Scientist: The surface this antibody Fv covers on a cyanobacterial anti-sigma factor antagonist is a helix, the turn and strand after it, and neighbouring segments.

Target: MALAQLFGFLGCIMFVPYRIFRPTTRILSSTSAPDILHWVTQSLEANVACLLLDLQDVMFMDSSGLGALVIASKRVSKVGGRLALCSLSGQARMAVEMSSLDTILEIYDTPQDFLQLFSNQDSAPSPHHDGFFS

Starting Fv: VH: EVQLLESGGGLVQPGGSLRLSCAASGFTFSSNAMSWVRQAPGKGLEWVSAINSDGDSTYYADSVKGRFTISRDNSKNTLYLQMNSLRAEDTAVYYCAKSKYDGPIFDFWGQGTLVTVSS VL: DIQMTQSPSSLSASVGDRVTITCRASQSVPFKLNWYQQKPGKAPKLLIYAADSLESGVPSRFSGSGSGTDFTLTISSLQPEDFATYYCQQDFNLPLTFGQGTKVEIK

Predicted complex (target, then binder):
């Protein structure tokens, strides 16, 4: 990742700390989407607005799952934060690409690619890792 | 009720220095990131610098890096911009801008202070 | 740097007209797009944030839409007090960048 891109994510850098959520569901749909939206809302209420969804375990998404990602991204943007996704693969990645949501969602290959945003700061943000089973 | 009042602008020769101040009131200053945004006469808006709520992280446009220093004193509710090695292209109205929430959405702006750099 | 390009650079319209201003980003900025109004001799005023969210106290005739690279500010029924220059601004990456402005003149 180029150094200029690391400095390009100032919104996260200005408003530490950040959080990562790794839903354990295999399917992101109407039954699992509320867990993501709830986590986003709780994070924003705690003044954490730099958020990463690690979708490593998600193998399938339907339209409800895709809609939830858009809703989540817009909620975070409304408070000046950012929401990123990572570890998309298989049908889940294709669903995002076929809906053209890859043009309006921030996506990384791995959690480490996201974390590199913070590697060159004088005062790195404090990590706050939220992992729970849905 | 949010108020931001810039001061310290004036006429200065190239290579000179000025220090701008922005007095804040009507909100919890220590909870908000702040920015300086400038506007050259008859031109558009240009972001200059930002500082996080604690003052631990500072950011600069390439055009001012190494010459300008942003700082804040949360006990005095005041934002500063130290401008050194001034150039003609730095001539602008300088606005103090408050971030809304956690991002650089500028929901309140001061009235601006004019900096003129001229021989 | 993410360049923001507004269209048109200026326009004239009559009171009551629907006015549309567009803003294009040189790369995707998801929903991180804000709109400001600036009247002559005054500081900018936030109108729309996060692409489509109306700032408190801003009249409902203002609306925003778009995502990714293409954004629109709409004034549904232009009023005399809407004579101003309008700027879009992305808050996705540093440096924070503004469009060049769109001057709206009332005729």
């Amino acid at each position: 990742m180029a150094l200029a891109q690391l400095f390009g994510f100032l919104g996260c850098i200005m408003f530490v700390p950040y959080r990562i959520f790794r839903p354990t569901t295999r399917i992101l749909s109407s039954t699992s989407a509320p867990d993501i939206l709830h986590w986003v809302t709780q994070s924003l209420e705690a003044n954490v607005a730099c958020l990463l969804l690690d979708l490593q375990d998600v193998m399938f998404m339907d339209s409800s799952g895709l809609g939830a990602l858009v809703i989540a991204s817009k909620r975070v943007s409304k408070v000046g934060g950012r929401l990123a996704l990572c570890s998309l693969s298989g049908q889940a990645r294709m669903a995002v690409e076929m809906s053209s949501l890859d043009t309006i969602l921030e996506i990384y290959d791995t959690p480490q690619d996201f974390l590199q945003l913070f590697s060159n700061q004088d005062s790195a943000p404090s990590p706050h890792h939220d992992g729970f089973f849905s | 009720e949010v108020q931001l009042l810039e001061s310290g602008g004036g006429l200065v020769q190239p290579g000179g220095s000025l220090r701008l101040s922005c007095a804040a009131s009507g909100f919890t200053f220590s909870s908000n990131a702040m920015s300086w945004v400038r506007q050259a006469p008859g031109k558009g808006l240009e972001w200059v610098s930002a500082i996080n709520s604690d003052g631990d992280s500072t950011y600069y446009a390439d055009s001012v890096k190494g010459r300008f220093t942003i700082s804040r004193d949360n006990s005095k509710n005041t934002l500063y911009l130290q401008m050194n090695s001034l150039r003609a292209e730095d001539t602008a109205v300088y606005y103090c801008a408050k971030s809304k929430y956690d991002g650089p959405i500028f929901d309140f702006w001061g009235q601006g202070t004019l900096v003129t750099v001229s021989s | 740097d993410i360049q923001m390009t507004q269209s048109p650079s200026s326009l004239s319209a009559s009171v009551g007209d629907r006015v549309t201003i567009t803003c294009r980003a040189s790369q995707s900025v998801p929903f991180k797009l804000n709109w400001y109004q600036q009247k002559p001799g005054k500081a900018p005023k936030l109108l729309i944030y996060a692409a489509d969210s109306l700032e408190s106290g801003v009249p409902s005739r203002f609306s925003g839409s778009g995502s990714g690279t293409d954004f629109t500010l709409t004034i549904s029924s232009l009023q005399p007090e809407d004579f101003a220059t309008y700027y879009c601004q992305q808050d996705f990456n540093l440096p924070l960048t503004f469009g060049q402005g769109t001057k709206v003149e009332i005729k």

Which residues form that surface?

Colleague: Mainly V70 to V79 on the helix, G80 and G81 in the turn, R82 on the strand, T103, I104 and the loop around M14. Target residues have no prefix, H: and L: mark the heavy and light chains, and numbering is sequential along each. All structures and binding effects here are computed, not measured. Each design is compared with the parent, the best so far.

Scientist: With L:S28Y alone, would predicted binding stay the same?

Colleague: No, it would fall sharply. This CDR-L1 serine hydrogen-bonds to the T103 backbone. With tyrosine, no reliable complex emerges, perhaps because the ring is too large.

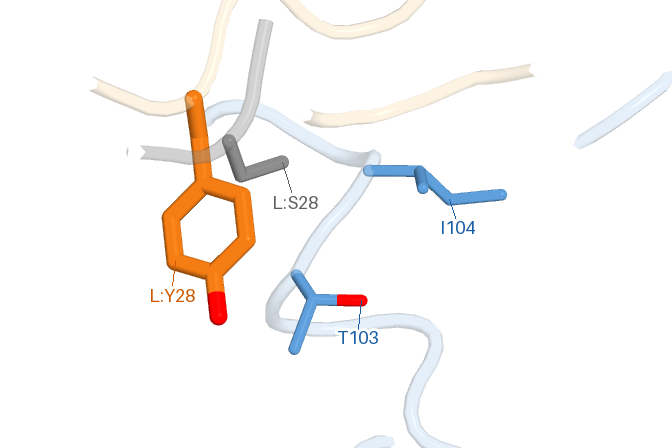
L:S28Y beside T103 and I104, with the old side chain gray, the new one orange and target residues blue. The close-ups each come from a single predicted structure, whose polar contacts are dashed; a bond that most other predictions lack is treated as absent in the text.

Scientist: Tell me whether H:A50I+H:S57I+H:G103D+L:F31M is predicted to bind better or worse.

Colleague: Much worse, with no dependable placement. In the parent, CDR-H2's H:A50 rests on M14 and H:S57 grazes S123. H:G103 in CDR-H3 bonds backbone to backbone with V79, and L:F31 in CDR-L1 covers V70, S73 and K74. No single substitution can be blamed.

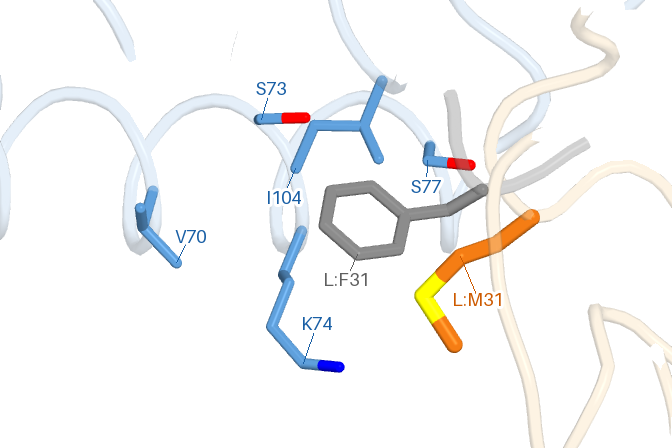
L:F31M with V70, S73, K74, S77 and I104.

Scientist: Does H:G103W bind more or less avidly in the model?

Colleague: About equally. The binder shifts, trading the V79 bond for one to the G80 backbone, while tryptophan lies against C12, G80 and G81. The gains may simply offset the loss.

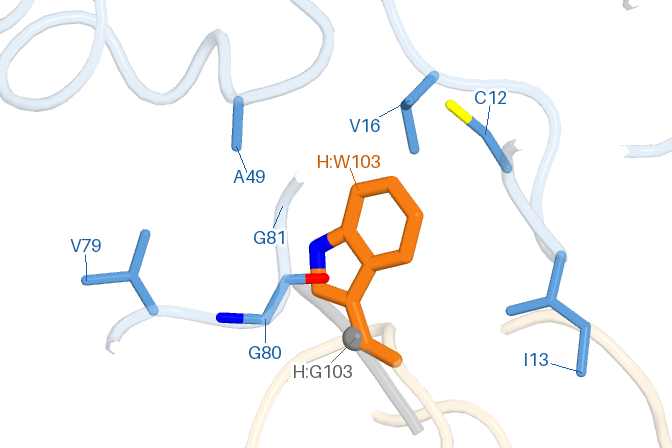
H:G103W with C12, V79, G80 and G81.

Scientist: Any predicted binding penalty from L:K32I?

Colleague: Yes, a large one, and the placement becomes uncertain. This CDR-L1 lysine hydrogen-bonds to the G80 and G81 backbone. Exposed carbonyls at a helix end suit its charged amine, which isoleucine lacks.

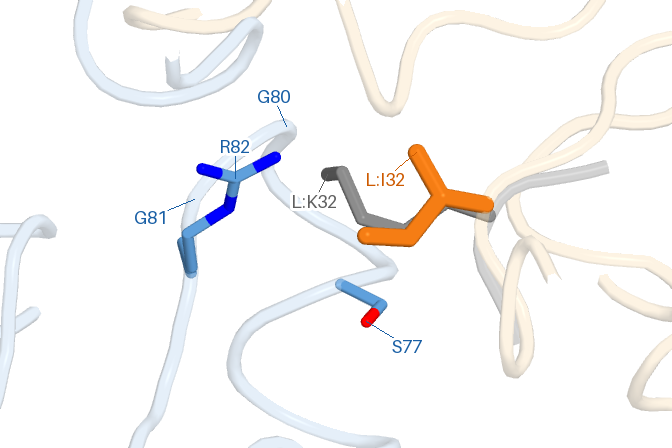
L:K32I with S77, G80, G81 and R82.

Scientist: Would L:S53A leave computed binding unchanged?

Colleague: Essentially, yes. The binder shifts, but either residue at this CDR-L2 position only brushes K78, so the hydroxyl seems dispensable.

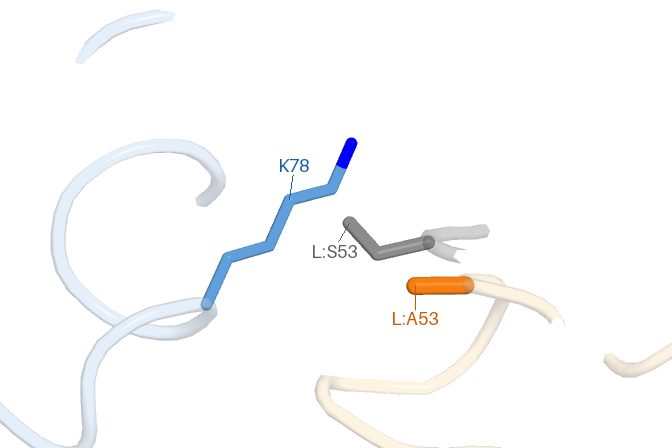
L:S53A beside K78.

Scientist: Is L:F92D predicted to bind better or worse?

Colleague: Far worse, without a credible complex. This CDR-L3 ring lies against F9, R82 and E106, and the residue also makes a backbone hydrogen bond with R82. Aspartate offers less surface and may repel E106.

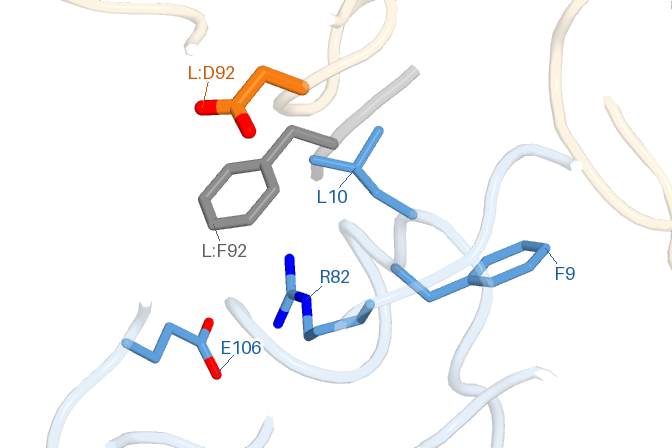
L:F92D with F9, L10, R82 and E106.

Scientist: Should we expect H:K100V+H:Y101L+H:D102N+L:P30G to bind more or less avidly?

Colleague: More avidly, so it becomes the parent. In CDR-H3, H:V100 skims V79, where lysine had no stable contact. H:L101 gives up tyrosine's hold on K78 and V79, and H:N102 exchanges aspartate's A49 contact and V79 bond for scattered light touches. In CDR-L1, glycine only grazes I104, which proline pressed against.

As the binder shifts, H:A33, H:A50 and H:P104 meet F133 in the target's tail, while L:F92 stops leaning on R82 and E106. Burying F133 may help, but no substitution can be credited alone.

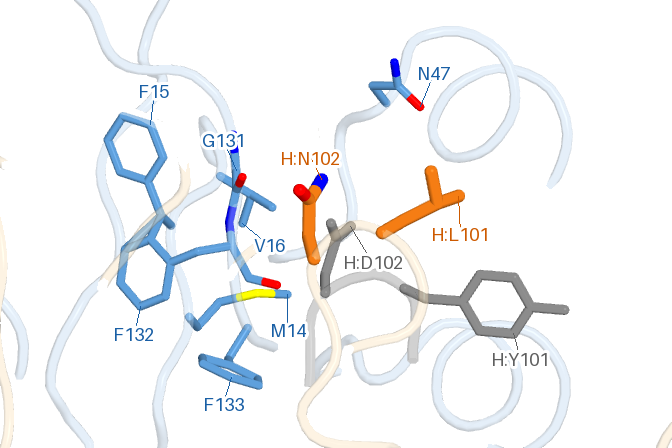
H:D102N and H:Y101L with M14, F15, N47, F132 and F133.

Scientist: Does L:F31Y carry a predicted binding penalty?

Colleague: Yes. The ring keeps K74 and I104 but loses V70 and S73. The shifted binder regains E106 through L:F92 but drops those three F133 contacts. An added hydroxyl may fit poorly on this partly nonpolar patch.

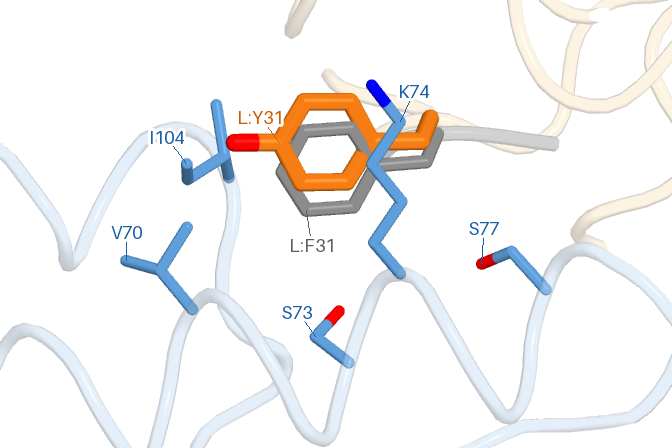
L:F31Y with V70, S73, K74 and I104.

Scientist: If H:N32Y were the only difference, would modelled binding hold level?

Colleague: No, it would rise, making this the parent. Asparagine in CDR-H1 had no lasting contact, and tyrosine just reaches S134. The binder shifts and L:F92 recovers E106, but the contacts explain little, so the effect may be indirect.

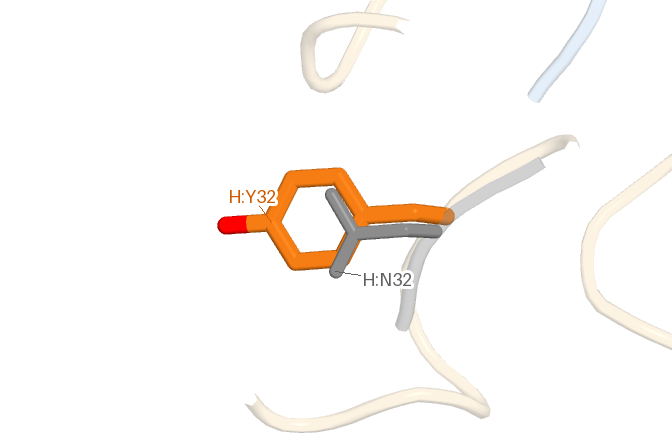
H:N32Y, with no target residue close enough to be drawn.

Scientist: Does H:I105N make predicted binding better or worse?

Colleague: Much worse, leaving no trustworthy arrangement. This CDR-H3 isoleucine sits against G80. Glycine lets a nonpolar side chain approach the backbone closely, and polar asparagine probably makes a poorer cover.

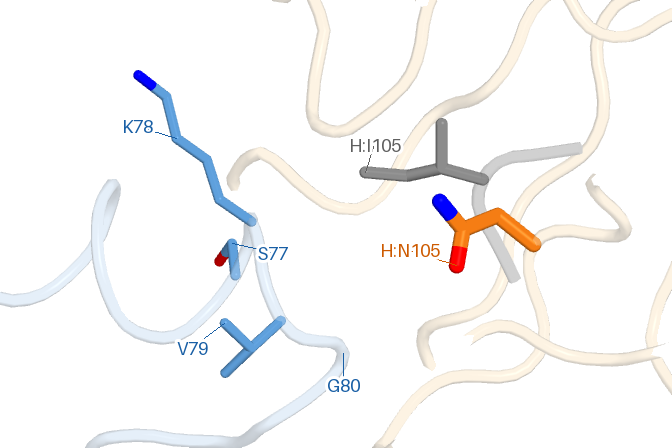
H:I105N with S77, K78, V79 and G80.

Scientist: Is H:A33Y+H:N102I+H:G103T+H:P104S modelled as more or less avid?

Colleague: Far less avid. The binder moves, and position 33 in CDR-H1 goes from grazing S134 to grazing F15 and V16. In this parent, H:N102 contacts A49 and V79 and bonds to the V79 backbone, whereas isoleucine keeps only A49. H:T103 settles against G80, but H:S104 loses proline's F133 contact. Those losses may matter, though their effects cannot be separated.

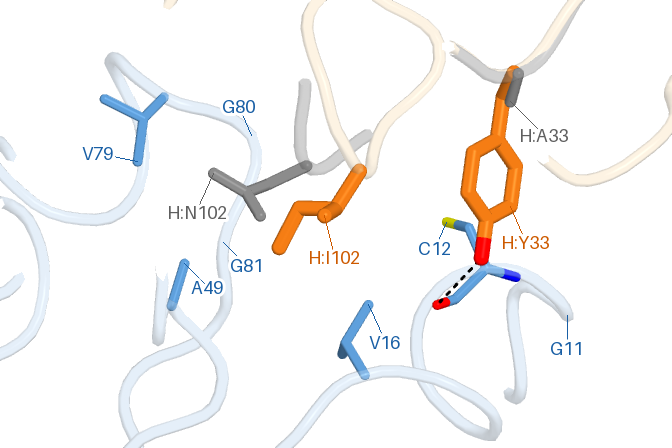
H:N102I and H:A33Y with V16, A49, V79 and G80, the old binder laid onto the new pose.

Scientist: Any expected cost to binding from H:S53T+H:N102T+H:G103R+L:L94I?

Colleague: Yes, a heavy one, with no convincing complex. In the parent, CDR-H2's H:S53 brushes S134, H:N102 holds A49 and V79, H:G103 skims V79 and G80, and CDR-L3's L:L94 meets F133. Bulk alone is a doubtful explanation at H:G103, which tolerated tryptophan earlier, and the cause remains unresolved.

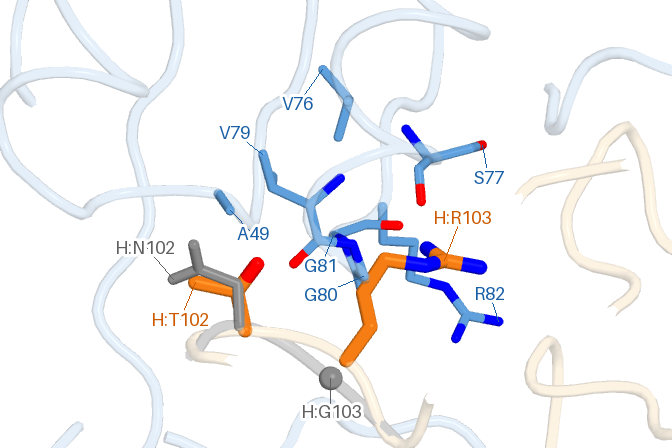
H:N102T and H:G103R with A49, V79, G80 and R82, the variant laid onto the earlier design's pose.

Scientist: Would predicted binding stay the same with L:S28I?

Colleague: Yes, roughly. The binder shifts, and nonpolar contact with T103 and I104 replaces the hydrogen bond, apparently compensating. Losing that bond therefore seems insufficient to explain the tyrosine result, although the parent differed then.

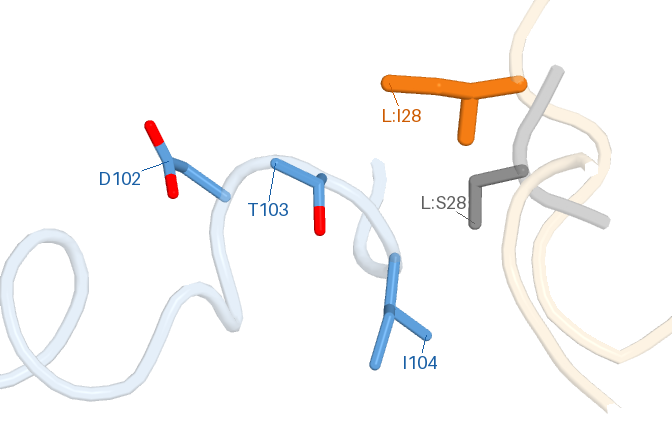
L:S28I with D102, T103 and I104.

Scientist: Tell me whether H:P104G is computed to bind better or worse.

Colleague: Better, and it becomes the parent. Proline lay against F133, while glycine merely brushes I13. H:V100 and H:L101 now close onto V79, as H:L101 leaves N47 and H:N102 releases A49 and V79. Glycine's flexibility may let CDR-H3 settle differently, and proline's F133 contact appears expendable.

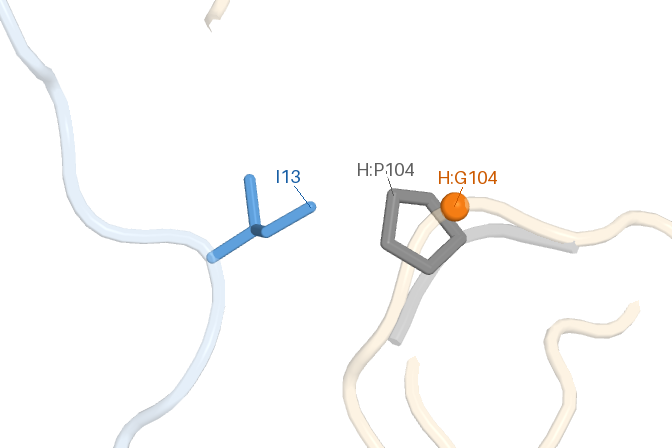
H:P104G near I13, the old binder laid onto the new pose.

Scientist: Is H:T58F+H:N102R+L:A50W+L:D52P predicted to bind more or less avidly?

Colleague: Much less avidly, and its placement is unreliable. In the parent, CDR-H2's H:T58 skims A124 to S126, and H:N102 rests on M14. In CDR-L2, L:A50 fits against S77 and K78, and L:D52 forms a salt bridge with K74. Crowding and the lost charge are both plausible causes.

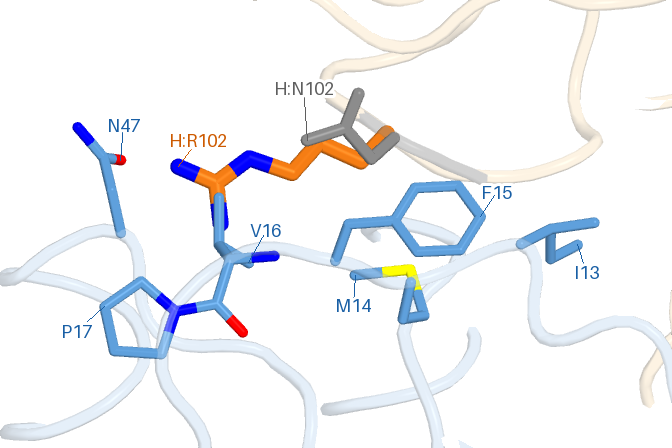
H:N102R with I13, M14, F15 and N47, the variant laid onto the earlier design's pose.

Scientist: Any modelled binding penalty from L:D52Y?

Colleague: Yes, a large one. Tyrosine still touches K74 in the shifted complex, but the salt bridge is gone. That suggests the negative charge matters more than contact alone.

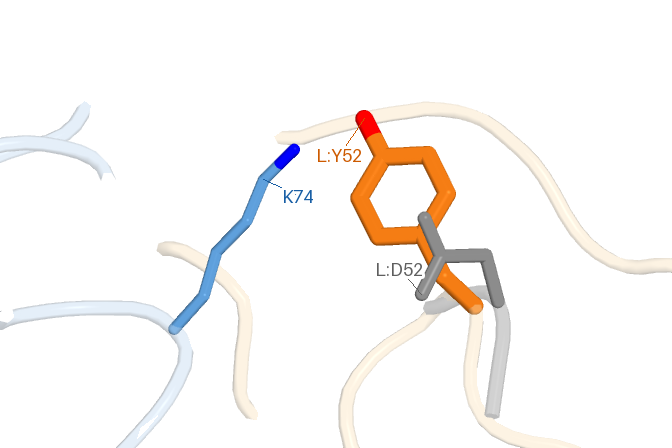
L:D52Y beside K74.

Scientist: With just H:T58M, would expected binding remain the same?

Colleague: Yes, about the same, so the parent stays. A light touch on A124 to S126 becomes a light touch on H129, and neither seems to contribute much.

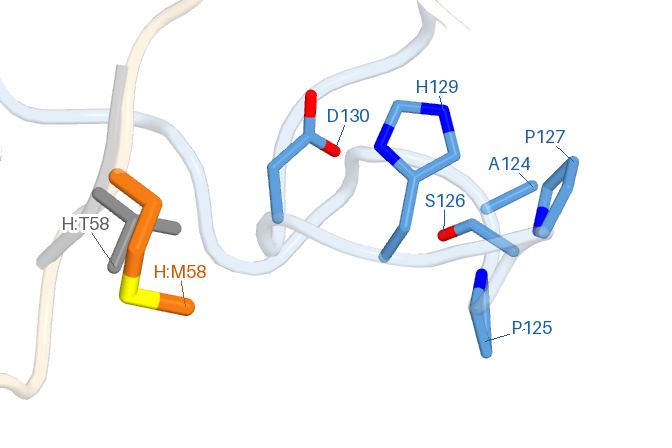
H:T58M with A124, P125, S126 and H129.

Scientist: Which design is best overall?

Colleague: The one carrying H:N32Y+H:K100V+H:Y101L+H:D102N+H:P104G+L:P30G. Its interface is modelled confidently, and its predicted binding is far better than the starting Fv's.

Final Fv: VH: EVQLLESGGGLVQPGGSLRLSCAASGFTFSSYAMSWVRQAPGKGLEWVSAINSDGDSTYYADSVKGRFTISRDNSKNTLYLQMNSLRAEDTAVYYCAKSVLNGGIFDFWGQGTLVTVSS VL: DIQMTQSPSSLSASVGDRVTITCRASQSVGFKLNWYQQKPGKAPKLLIYAADSLESGVPSRFSGSGSGTDFTLTISSLQPEDFATYYCQQDFNLPLTFGQGTKVEIK

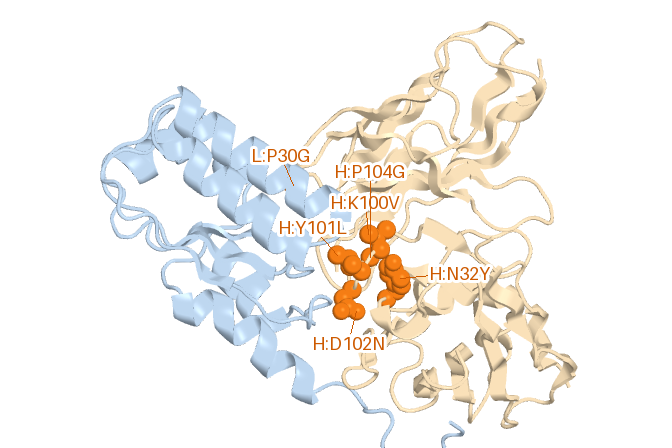
The whole final complex, with the target pale blue, the binder pale orange and side chains that differ from the start as orange spheres.

Scientist: What does this target want from a binder?

Colleague: The predictions favor an acid at L:D52 facing K74, a hydrogen-bond donor at L:K32 for the turn's backbone, and nonpolar cover of G80 by H:I105. They favor phenylalanine at L:F31, over V70, S73, K74 and I104, and at L:F92, beside R82 and E106. In the best model, L:Y49 and L:A50 flank K78, L:N93 bonds to R82, and H:N102 and L:L94 meet the N-terminal loop.

They also favor tyrosine at H:32 and a flexible glycine at H:104, with aliphatic H:V100 and H:L101 against V79, though that pair was never tested alone. H:58, H:103, L:28 and L:53 each tolerate some change. They disfavor tyrosine at L:28, L:31 or L:52, isoleucine at L:32, and polar or acidic replacements for the nonpolar H:I105 and L:F92.